The surface covered by this nanobody belongs to a DUF6678 family protein from Flavobacteriaceae. It is built from helices and neighbouring loops, with aliphatic side chains and tyrosines lying among mostly acidic charges. Every structure and binding effect we will discuss was computed, not measured.

The target's sequence: MNRSKAIIEEIKDLYRNIDASQLSEAAAYRYLTQHDPDIVQYKEKIVKIVQERGLGSYMNTTKWLKLQKAMAKLPFEPAYLEKLITDKEFRYANVVTKNNTSLGNWAPYYMEGMPLFFAIEYLVIIPRYVSYVGRLVKGKTKDISKEIEEVMKINNIPFEKDAQDNFVVFGYK

The starting binder's sequence: QLQLVESGGGLVQAGGSMRLSCAASRNIRLFRVGWHRQAPGKQRELVAKILGDPTDYADSVKGRFTISRDNTKNTVYLQMNSLKVEDTAVYYCAARRFGLPEEYWGQGTQVTVSS

The two are predicted to dock like this:
């Protein structure tokens, strides 16, 4: 049985008062961020830190949802590295991404995917994926930078490129 | 805020069984709850986790330990069978609200397995 499916069933069971016929990722996100006391408290903490650091907001829930859905439909789901507002530092600053062999999980937070959108300071999205077909045999290298750039432009998602040609999407800057 | 209180530890002979309980101060339905243990002079290690299916187990306890939960009692259990001397440790309950970074820990309960 899939771990994500079990977690989804527990979340749905807890929030049975949500209209199941109209339950969407956007509706679930709005309900939880407005009515779940633990998530509300966490959001209040994030808002306070953002204010104390004097950061401006560069994303909203709609743009995060569009990005999330678009990334899940690409030829492969690109890996990403996050910095949360509550993180002291970006723990992946020394990670070399040229030969990335990982894929990303772009599922909603309640499916153990992306963090809650309001907590994301920035994401570093790695457009390259290297597979191996056997021991010591390098498979194909794939690069979906063009597809990612199209997603960003069509959905009006601001981004920067870093020194390793990764996409940086700021929730706050 | 979440408080966790472990109970059920004590002295048991090798080959015996023991059941640990982790009582939570509130509803833990959306909490991932884990049992960890720390033997003298060793680092703390994960024993098992539960949120729903699946349940994760350390290789050293597979087939012998079972994690379960009763949400109506806000309690998570660790059933330990076929106990070995190397299972001697302080056992800790830990919980994290799914989707949030804060982790809550109990004070621990001693399990001592005598040969």
């Amino acid at each position: 049985m899939n771990r994500s499916k079990a977690i989804i069933e527990e979340i749905k069971d807890l929030y049975r008062n949500i209209d199941a016929s109209q339950l969407s990722e956007a509706a679930a996100y709005r309900y939880l961020t407005q009515h779940d006391p633990d998530i509300v408290q966490y959001k209040e903490k994030i808002v306070k830190i953002v204010q104390e650091r004097g950061l401006g907001s560069y994303m909203n829930t709609t743009k995060w949802l569009k990005l999330q859905k678009a990334m899940a439909k690409l030829p492969f789901e690109p890996a990403y590295l996050e910095k949360l507002i509550t993180d002291k530092e970006f723990r992946y600053a020394n990670v070399v991404t040229k030969n990335n062999t990982s894929l990303g999980n772009w599922a909603p937070y309640y499916m153990e995917g992306m963090p809650l959108f309001f907590a994301i300071e920035y994401l570093v999205i790695i457009p390259r994926y290297v597979s191996y077909v056997g021991r010591l045999v390098k498979g194909k290298t794939k690069d979906i930078s063009k597809e990612i750039e199209e997603v960003m432009k069509i959905n009006n998602i601001p981004f920067e490129k870093d020194a390793q040609d990764n996409f940086v999407v700021f929730g706050y800057k | 805020q979440l408080q966790l209180v472990e109970s059920g530890g004590g002295l048991v002979q090798a080959g015996g069984s023991m059941r640990l309980s982790c009582a939570a101060s509130r509803n833990i339905r959306l909490f991932r709850v884990g049992w960890h243990r720390q033997a003298p002079g060793k680092q703390r290690e994960l024993v098992a986790k539960i949120l729903g299916d699946p349940t994760d187990y350390a290789d050293s306890v597979k087939g012998r330990f079972t994690i379960s939960r009763d949400n109506t009692k806000n309690t998570v259990y660790l059933q330990m069978n076929s106990l070995k001397v190397e299972d001697t440790a302080v056992y800790y309950c830990a919980a994290r609200r799914f989707g949030l970074p804060e982790e809550y820990w109990g004070q621990g309960t001693q399990v001592t397995v005598s040969s």

Numbering runs sequentially along each chain, without an antibody scheme. At the start, the binder's CDR1 and CDR2 loops lay along the target helix carrying I7, E10 and L14, while CDR3 reached the target's D38, Y42 and Y110. Each candidate was made from the best design so far, which I will call the template, and compared with it. Substitutions always refer to the binder.

## Candidate 1: positions 26 and 98

With R26->K/F98->M in place, the binder was predicted to match the template. In CDR1, lysine did not maintain arginine's salt bridge to the target's D38. In CDR3, phenylalanine had touched the target's I7, I11, Y109, Y110 and E112, whereas methionine met Y15 and Y110. A close approach between the binder's R32 and the target's R3 also disappeared, and less repulsion may have offset the losses. The template stayed.

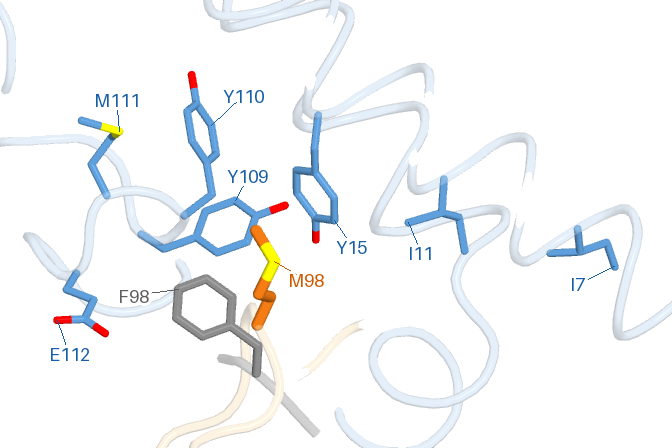
F98->M, with the old side chain gray, the new one orange, and target residues including I7, Y15 and Y110 blue. Each close-up shows one of several predicted models, with close polar atoms joined by dashes; the text goes by what most predictions agree on, which may be fewer bonds.

## Candidate 2: position 52

The G52->L substitution was about neutral for predicted affinity and was not kept. This CDR2 glycine had only grazed the target's E10, while leucine rested against A6, I7 and E10. The contacts did not explain why covering more helix brought no gain.

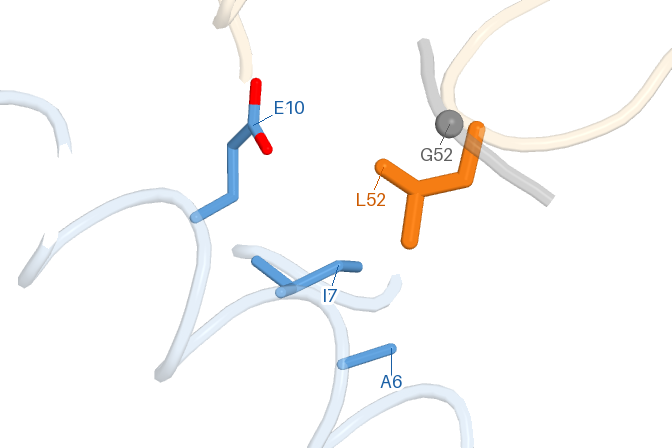
G52->L beside the target's A6, I7 and E10.

## Candidate 3: positions 30, 53 and 100

With L30->T/D53->L/L100->D, the binder ranked below the template in the predictions. It could not be placed reliably, so we have only the old contacts: L30 in CDR1 had covered the target's E10, I11 and L14, D53 in CDR2 had brushed M1, and L100 in CDR3 had leaned on D38 and Y42. Losing hydrophobic surface and putting an acid near the target's D38 were both plausible costs.

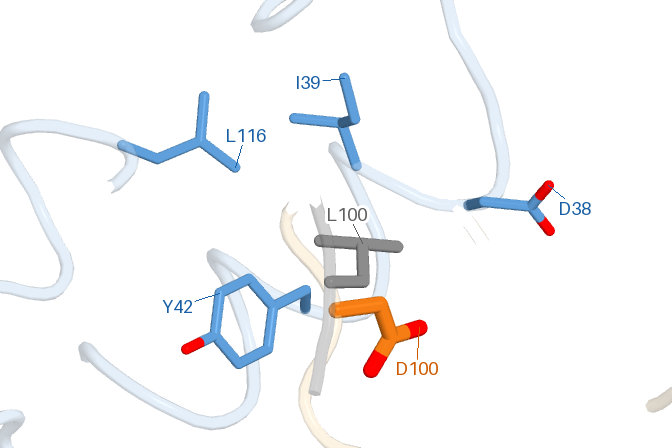
L100->D, laid onto the template's pose, near the target's D38, I39 and Y42.

## Candidate 4: positions 26, 30 and 98

With R26->M/L30->S/F98->V, the modelled binder held the target less firmly, and its position was uncertain. Methionine lacked the charge that had paired with the target's D38, while serine and valine shortened side chains that had both reached the target's I11. This candidate alone could not separate their effects.

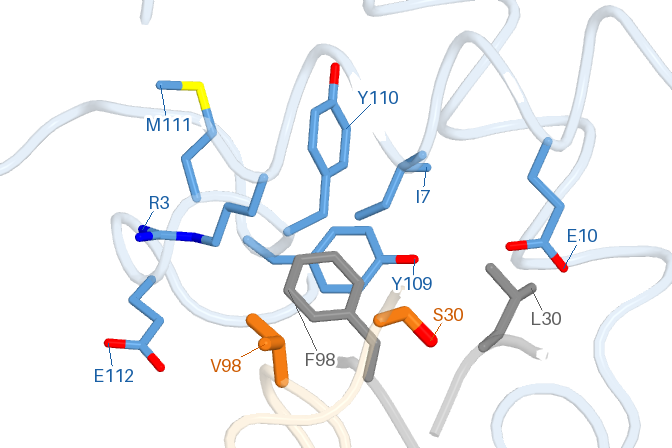
F98->V and L30->S with the target's I7, E10, Y109 and Y110.

## Candidate 5: position 53

Once D53->Y was introduced, the predicted interaction persisted essentially unaltered. Aspartate had hardly reached the target's M1, whereas tyrosine lay against the target's R3 and hydrogen-bonded to it. Meanwhile the binder's R97 and F98 lost packing against the target's D38 and E112, respectively, perhaps cancelling the benefit. The tyrosine was not retained.

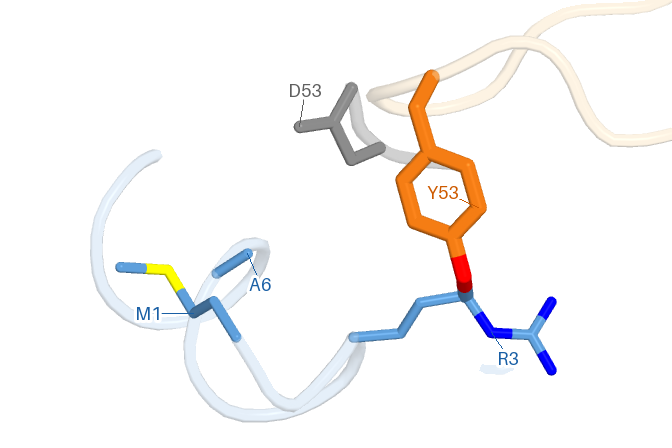
D53->Y near the target's M1, R3 and A6.

## Candidate 6: position 101

With P101->N in place, the binder was predicted to underperform the template. This CDR3 proline had sat against the target's Y42, and the asparagine variant yielded no dependable complex. Proline both restrains a backbone and offers a nonpolar face to an aromatic ring, and either property may have been missed.

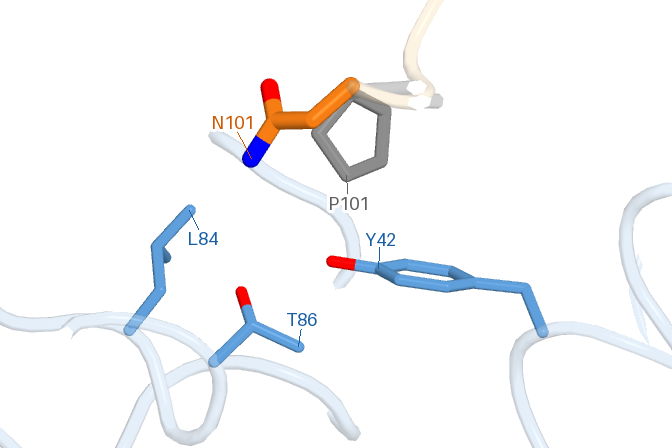
P101->N beside the target's Y42, L84 and T86.

## Candidate 7: positions 53, 97 and 101

With D53->L/R97->Y/P101->F, the computed ranking fell below the template's, and the new contacts remained unresolved. D53 had made little contact, but R97 in CDR3 had formed salt bridges with the target's D36 and D38, which neutral tyrosine could not reproduce. The proline against the target's Y42 was also gone, so I cannot blame the lost charge alone.

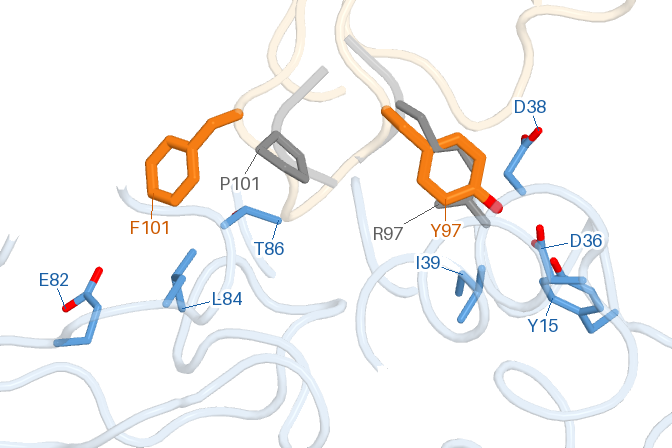
R97->Y and P101->F, superimposed on the template's pose, with the target's D36, D38, L84 and T86.

## Candidate 8: position 53

The D53->F substitution left predicted affinity about where it was. Phenylalanine exchanged a glancing contact with the target's M1 for packing on R3 and A6. The binder's R32 moved clear of the target's R3 and took over from F98 in packing against E112. As with tyrosine, a ring here seemed merely to redistribute contacts, and the template stood.

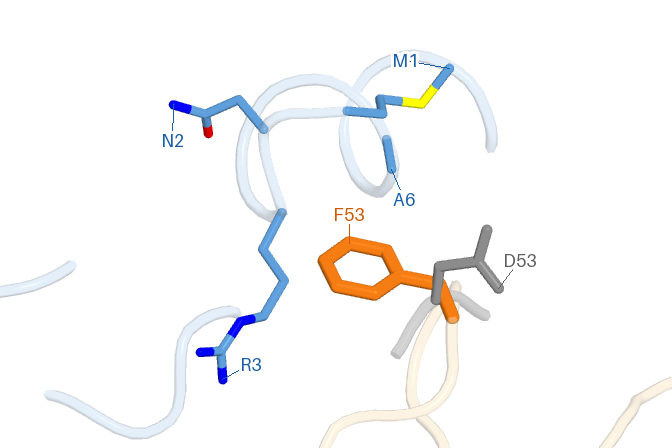
D53->F alongside the target's M1, N2, R3 and A6.

## Candidate 9: positions 29 and 101

With R29->K/P101->T, the binder was expected to hold the target less firmly. No trustworthy arrangement emerged. R29 in CDR1 had lain against the target's D13 in a salt bridge, and lysine at least preserved the charge. Removing proline from the target's Y42 was the likelier cost, given candidate 6, although lysine was never tested alone.

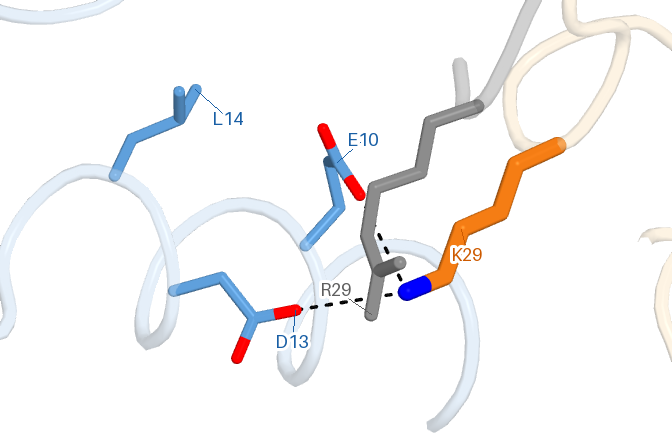
R29->K near the target's E10, D13 and L14.

## Candidate 10: position 98

Once F98->V was introduced, the predicted interaction strengthened, and this became the template. Valine kept only the target's Y110 from phenylalanine's broad footprint. Elsewhere, however, the binder's R32 gained packing on the target's E112, and R96 in CDR3 formed a salt bridge to it. Perhaps the smaller side chain let these arginines settle around the acid. In hindsight, candidate 4 probably suffered from its other substitutions or their combination.

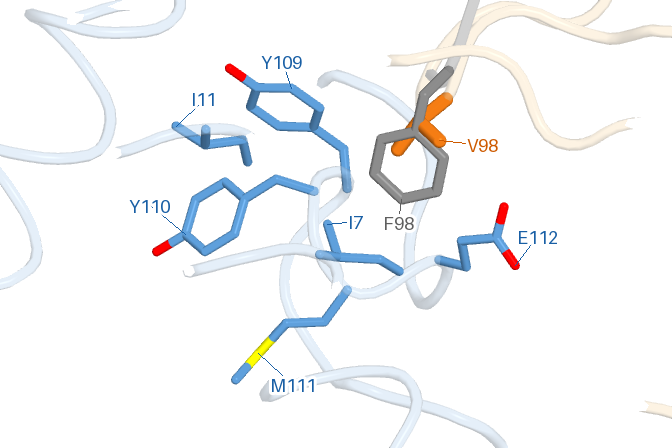
F98->V among the target's I7, I11, Y109, Y110 and E112.

## Candidate 11: positions 97 and 98

With R97->H/V98->Y in place, the modelled binder appeared to underperform the template. Histidine traded salt bridges to the target's D36 and D38 for a hydrogen bond to D36, while touching D38 and I39. Tyrosine reached beyond the target's Y110 to I7 and Y109. Yet the binder's R96 lost its bridge to E112 and its T55 left the target's R3, losses that may have outweighed the added packing.

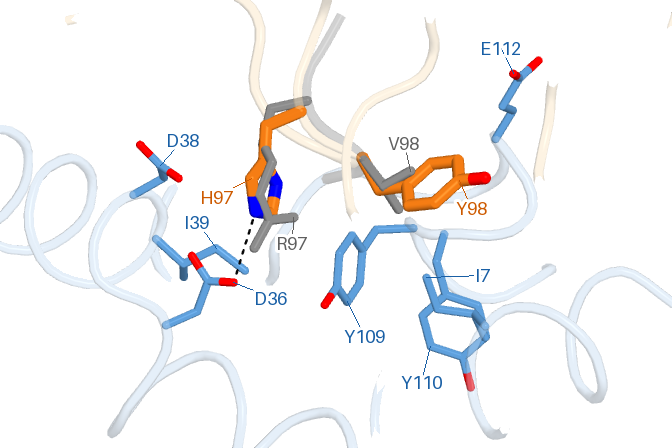
V98->Y and R97->H with the target's I7, D36, D38 and Y110.

## Candidate 12: positions 55, 98 and 101

The T55->Y/V98->N/P101->I substitutions sharply reduced predicted affinity and left the binding geometry in doubt. T55 in CDR2 had touched the target's R3, V98 its Y110, and P101 its Y42. A polar amide in a largely hydrophobic spot could have compounded the loss of proline, but no single cause was isolated.

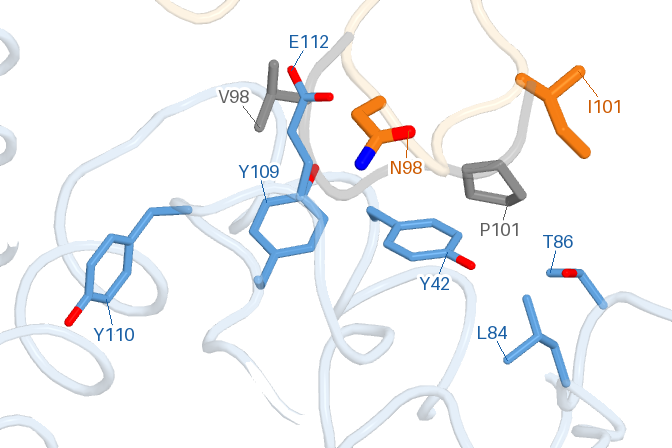
V98->N and P101->I near the target's Y42, L84, Y109 and Y110.

## Candidate 13: positions 32 and 54

With R32->S/P54->V, the predictions placed the binder below the template. In CDR1, serine scarcely reached the target's E112, where arginine had supplied packing and a salt bridge, although the binder's K49 now paired with that acid. In CDR2, valine met the target's N2 and R3 where proline had made no lasting contact, and neighbouring T55 lost R3. Leaving E112 less covered, or freeing the CDR2 backbone, might have been responsible.

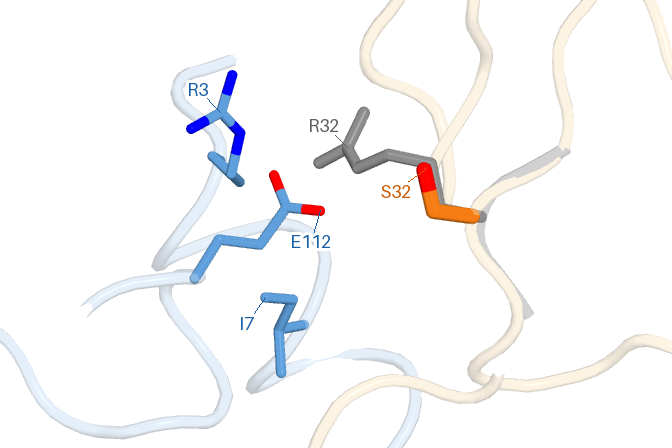
R32->S beside the target's R3, I7 and E112.

## Candidate 14: positions 52 and 53

With G52->V/D53->T, the binder was predicted to hold the target more firmly, and both substitutions entered the template. Glycine had just skimmed the target's A6, whereas valine sat against A6 and E10. Position 53 gave up a faint contact with the target's N2. The binder's L100 gained the target's I39, while its R32 and T55 lost packing on E112 and R3. A compact hydrophobe may have suited the helix, but leucine had been neutral there, and removing an acid could also have helped.

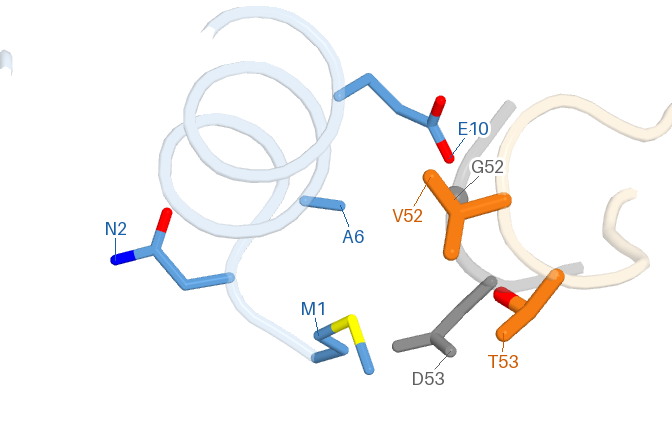
G52->V and D53->T with the target's M1, N2, A6 and E10.

## Candidate 15: positions 26, 51 and 101

Once R26->W/L51->I/P101->S was introduced, the computed interaction weakened greatly, with no convincing placement of the binder. The substitutions removed the charge facing the target's D38, reshaped the CDR2 side chain on its I7, and replaced the proline against its Y42 and L84. Any of these could have contributed, though the result agreed with the earlier replacements of P101.

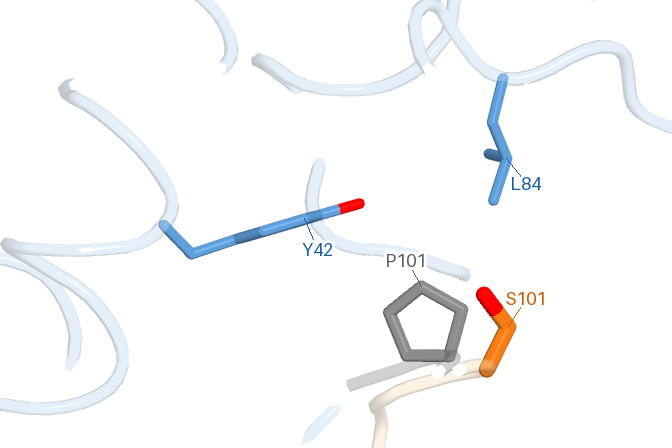
P101->S, overlaid on the template's pose, beside the target's Y42 and L84.

## Candidate 16: positions 52 and 98

With V52->M/V98->M in place, the binder was predicted to fall short of the template. M52 kept the target's E10 but exchanged A6 for I7, while M98 kept Y110 and lost E112. The binder's P101 also slipped off the target's L84. Long, flexible side chains may have cost more to immobilize than their contacts repaid.

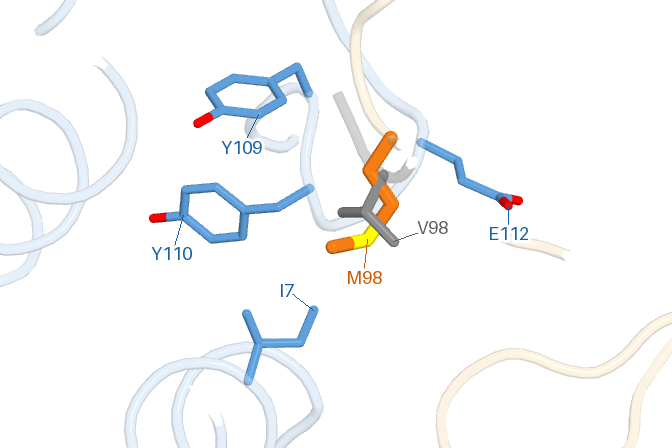
V98->M near the target's I7, Y109, Y110 and E112.

## Candidate 17: positions 32, 97 and 98

The R32->Y/R97->H/V98->F substitutions greatly enhanced predicted affinity and were carried forward. Tyrosine removed the positive charge near the target's R3, lay against E112 and hydrogen-bonded to the backbone of Y110, while the binder's K49 took over the salt bridge to E112. Histidine replaced arginine's bridges with a hydrogen bond to the target's D36 and packing across D36, D38 and I39. Where valine had met the target's Y110 and E112, phenylalanine spanned its I7, I11, L32, Y109 and Y110.

Elsewhere, the binder's V52 and T55 gained the target's I7 and R3, and P101 lost L84. Since valine had earlier beaten phenylalanine, and H97 had appeared in a losing candidate, the benefit probably depended on context, and no substitution can take sole credit.

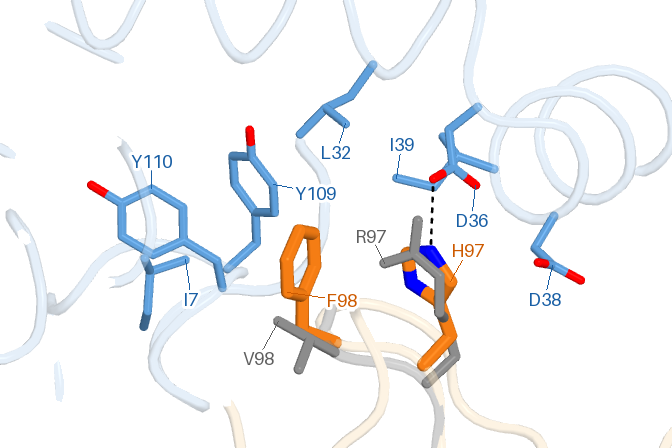
V98->F and R97->H among the target's I7, L32, D36, D38 and Y110.

## What this target wants from a binder

Candidate 17 was the best overall, with predicted binding far above the starting design's. Its net substitutions were R32->Y/G52->V/D53->T/R97->H, with position 98 back at phenylalanine.

Its sequence: QLQLVESGGGLVQAGGSMRLSCAASRNIRLFYVGWHRQAPGKQRELVAKILVTPTDYADSVKGRFTISRDNTKNTVYLQMNSLKVEDTAVYYCAARHFGLPEEYWGQGTQVTVSS

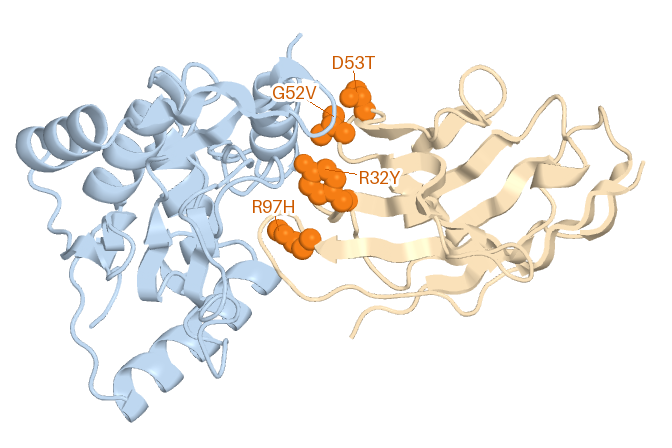
The whole final complex, with the target pale blue, the binder pale orange, and side chains that differ from the start as orange spheres.

The predictions favored nonpolar side chains along the target's helices: the binder's L30 on L14, L51 on I7, a compact V52 by A6, and L100 and P101 on Y42. Binder position 98 did best with a hydrophobe against the target's Y110, valine in one setting and phenylalanine alongside Y32 and H97. Those two supplied rings that could both pack and hydrogen-bond. Around them, the favored design met target acids with positive charges: R26 for D38, R29 for E10 and D13, and K49 and R96 for E112.

Above all, the predictions discouraged replacing the binder's P101, since every candidate that did so fell behind. Small polar residues at 30, 32 or 98 and an acid at 100 also fared poorly, though only tested in combinations. Aromatic rings at 53 added local contact without predicted benefit, a reminder to judge each side chain by what happens across the whole interface.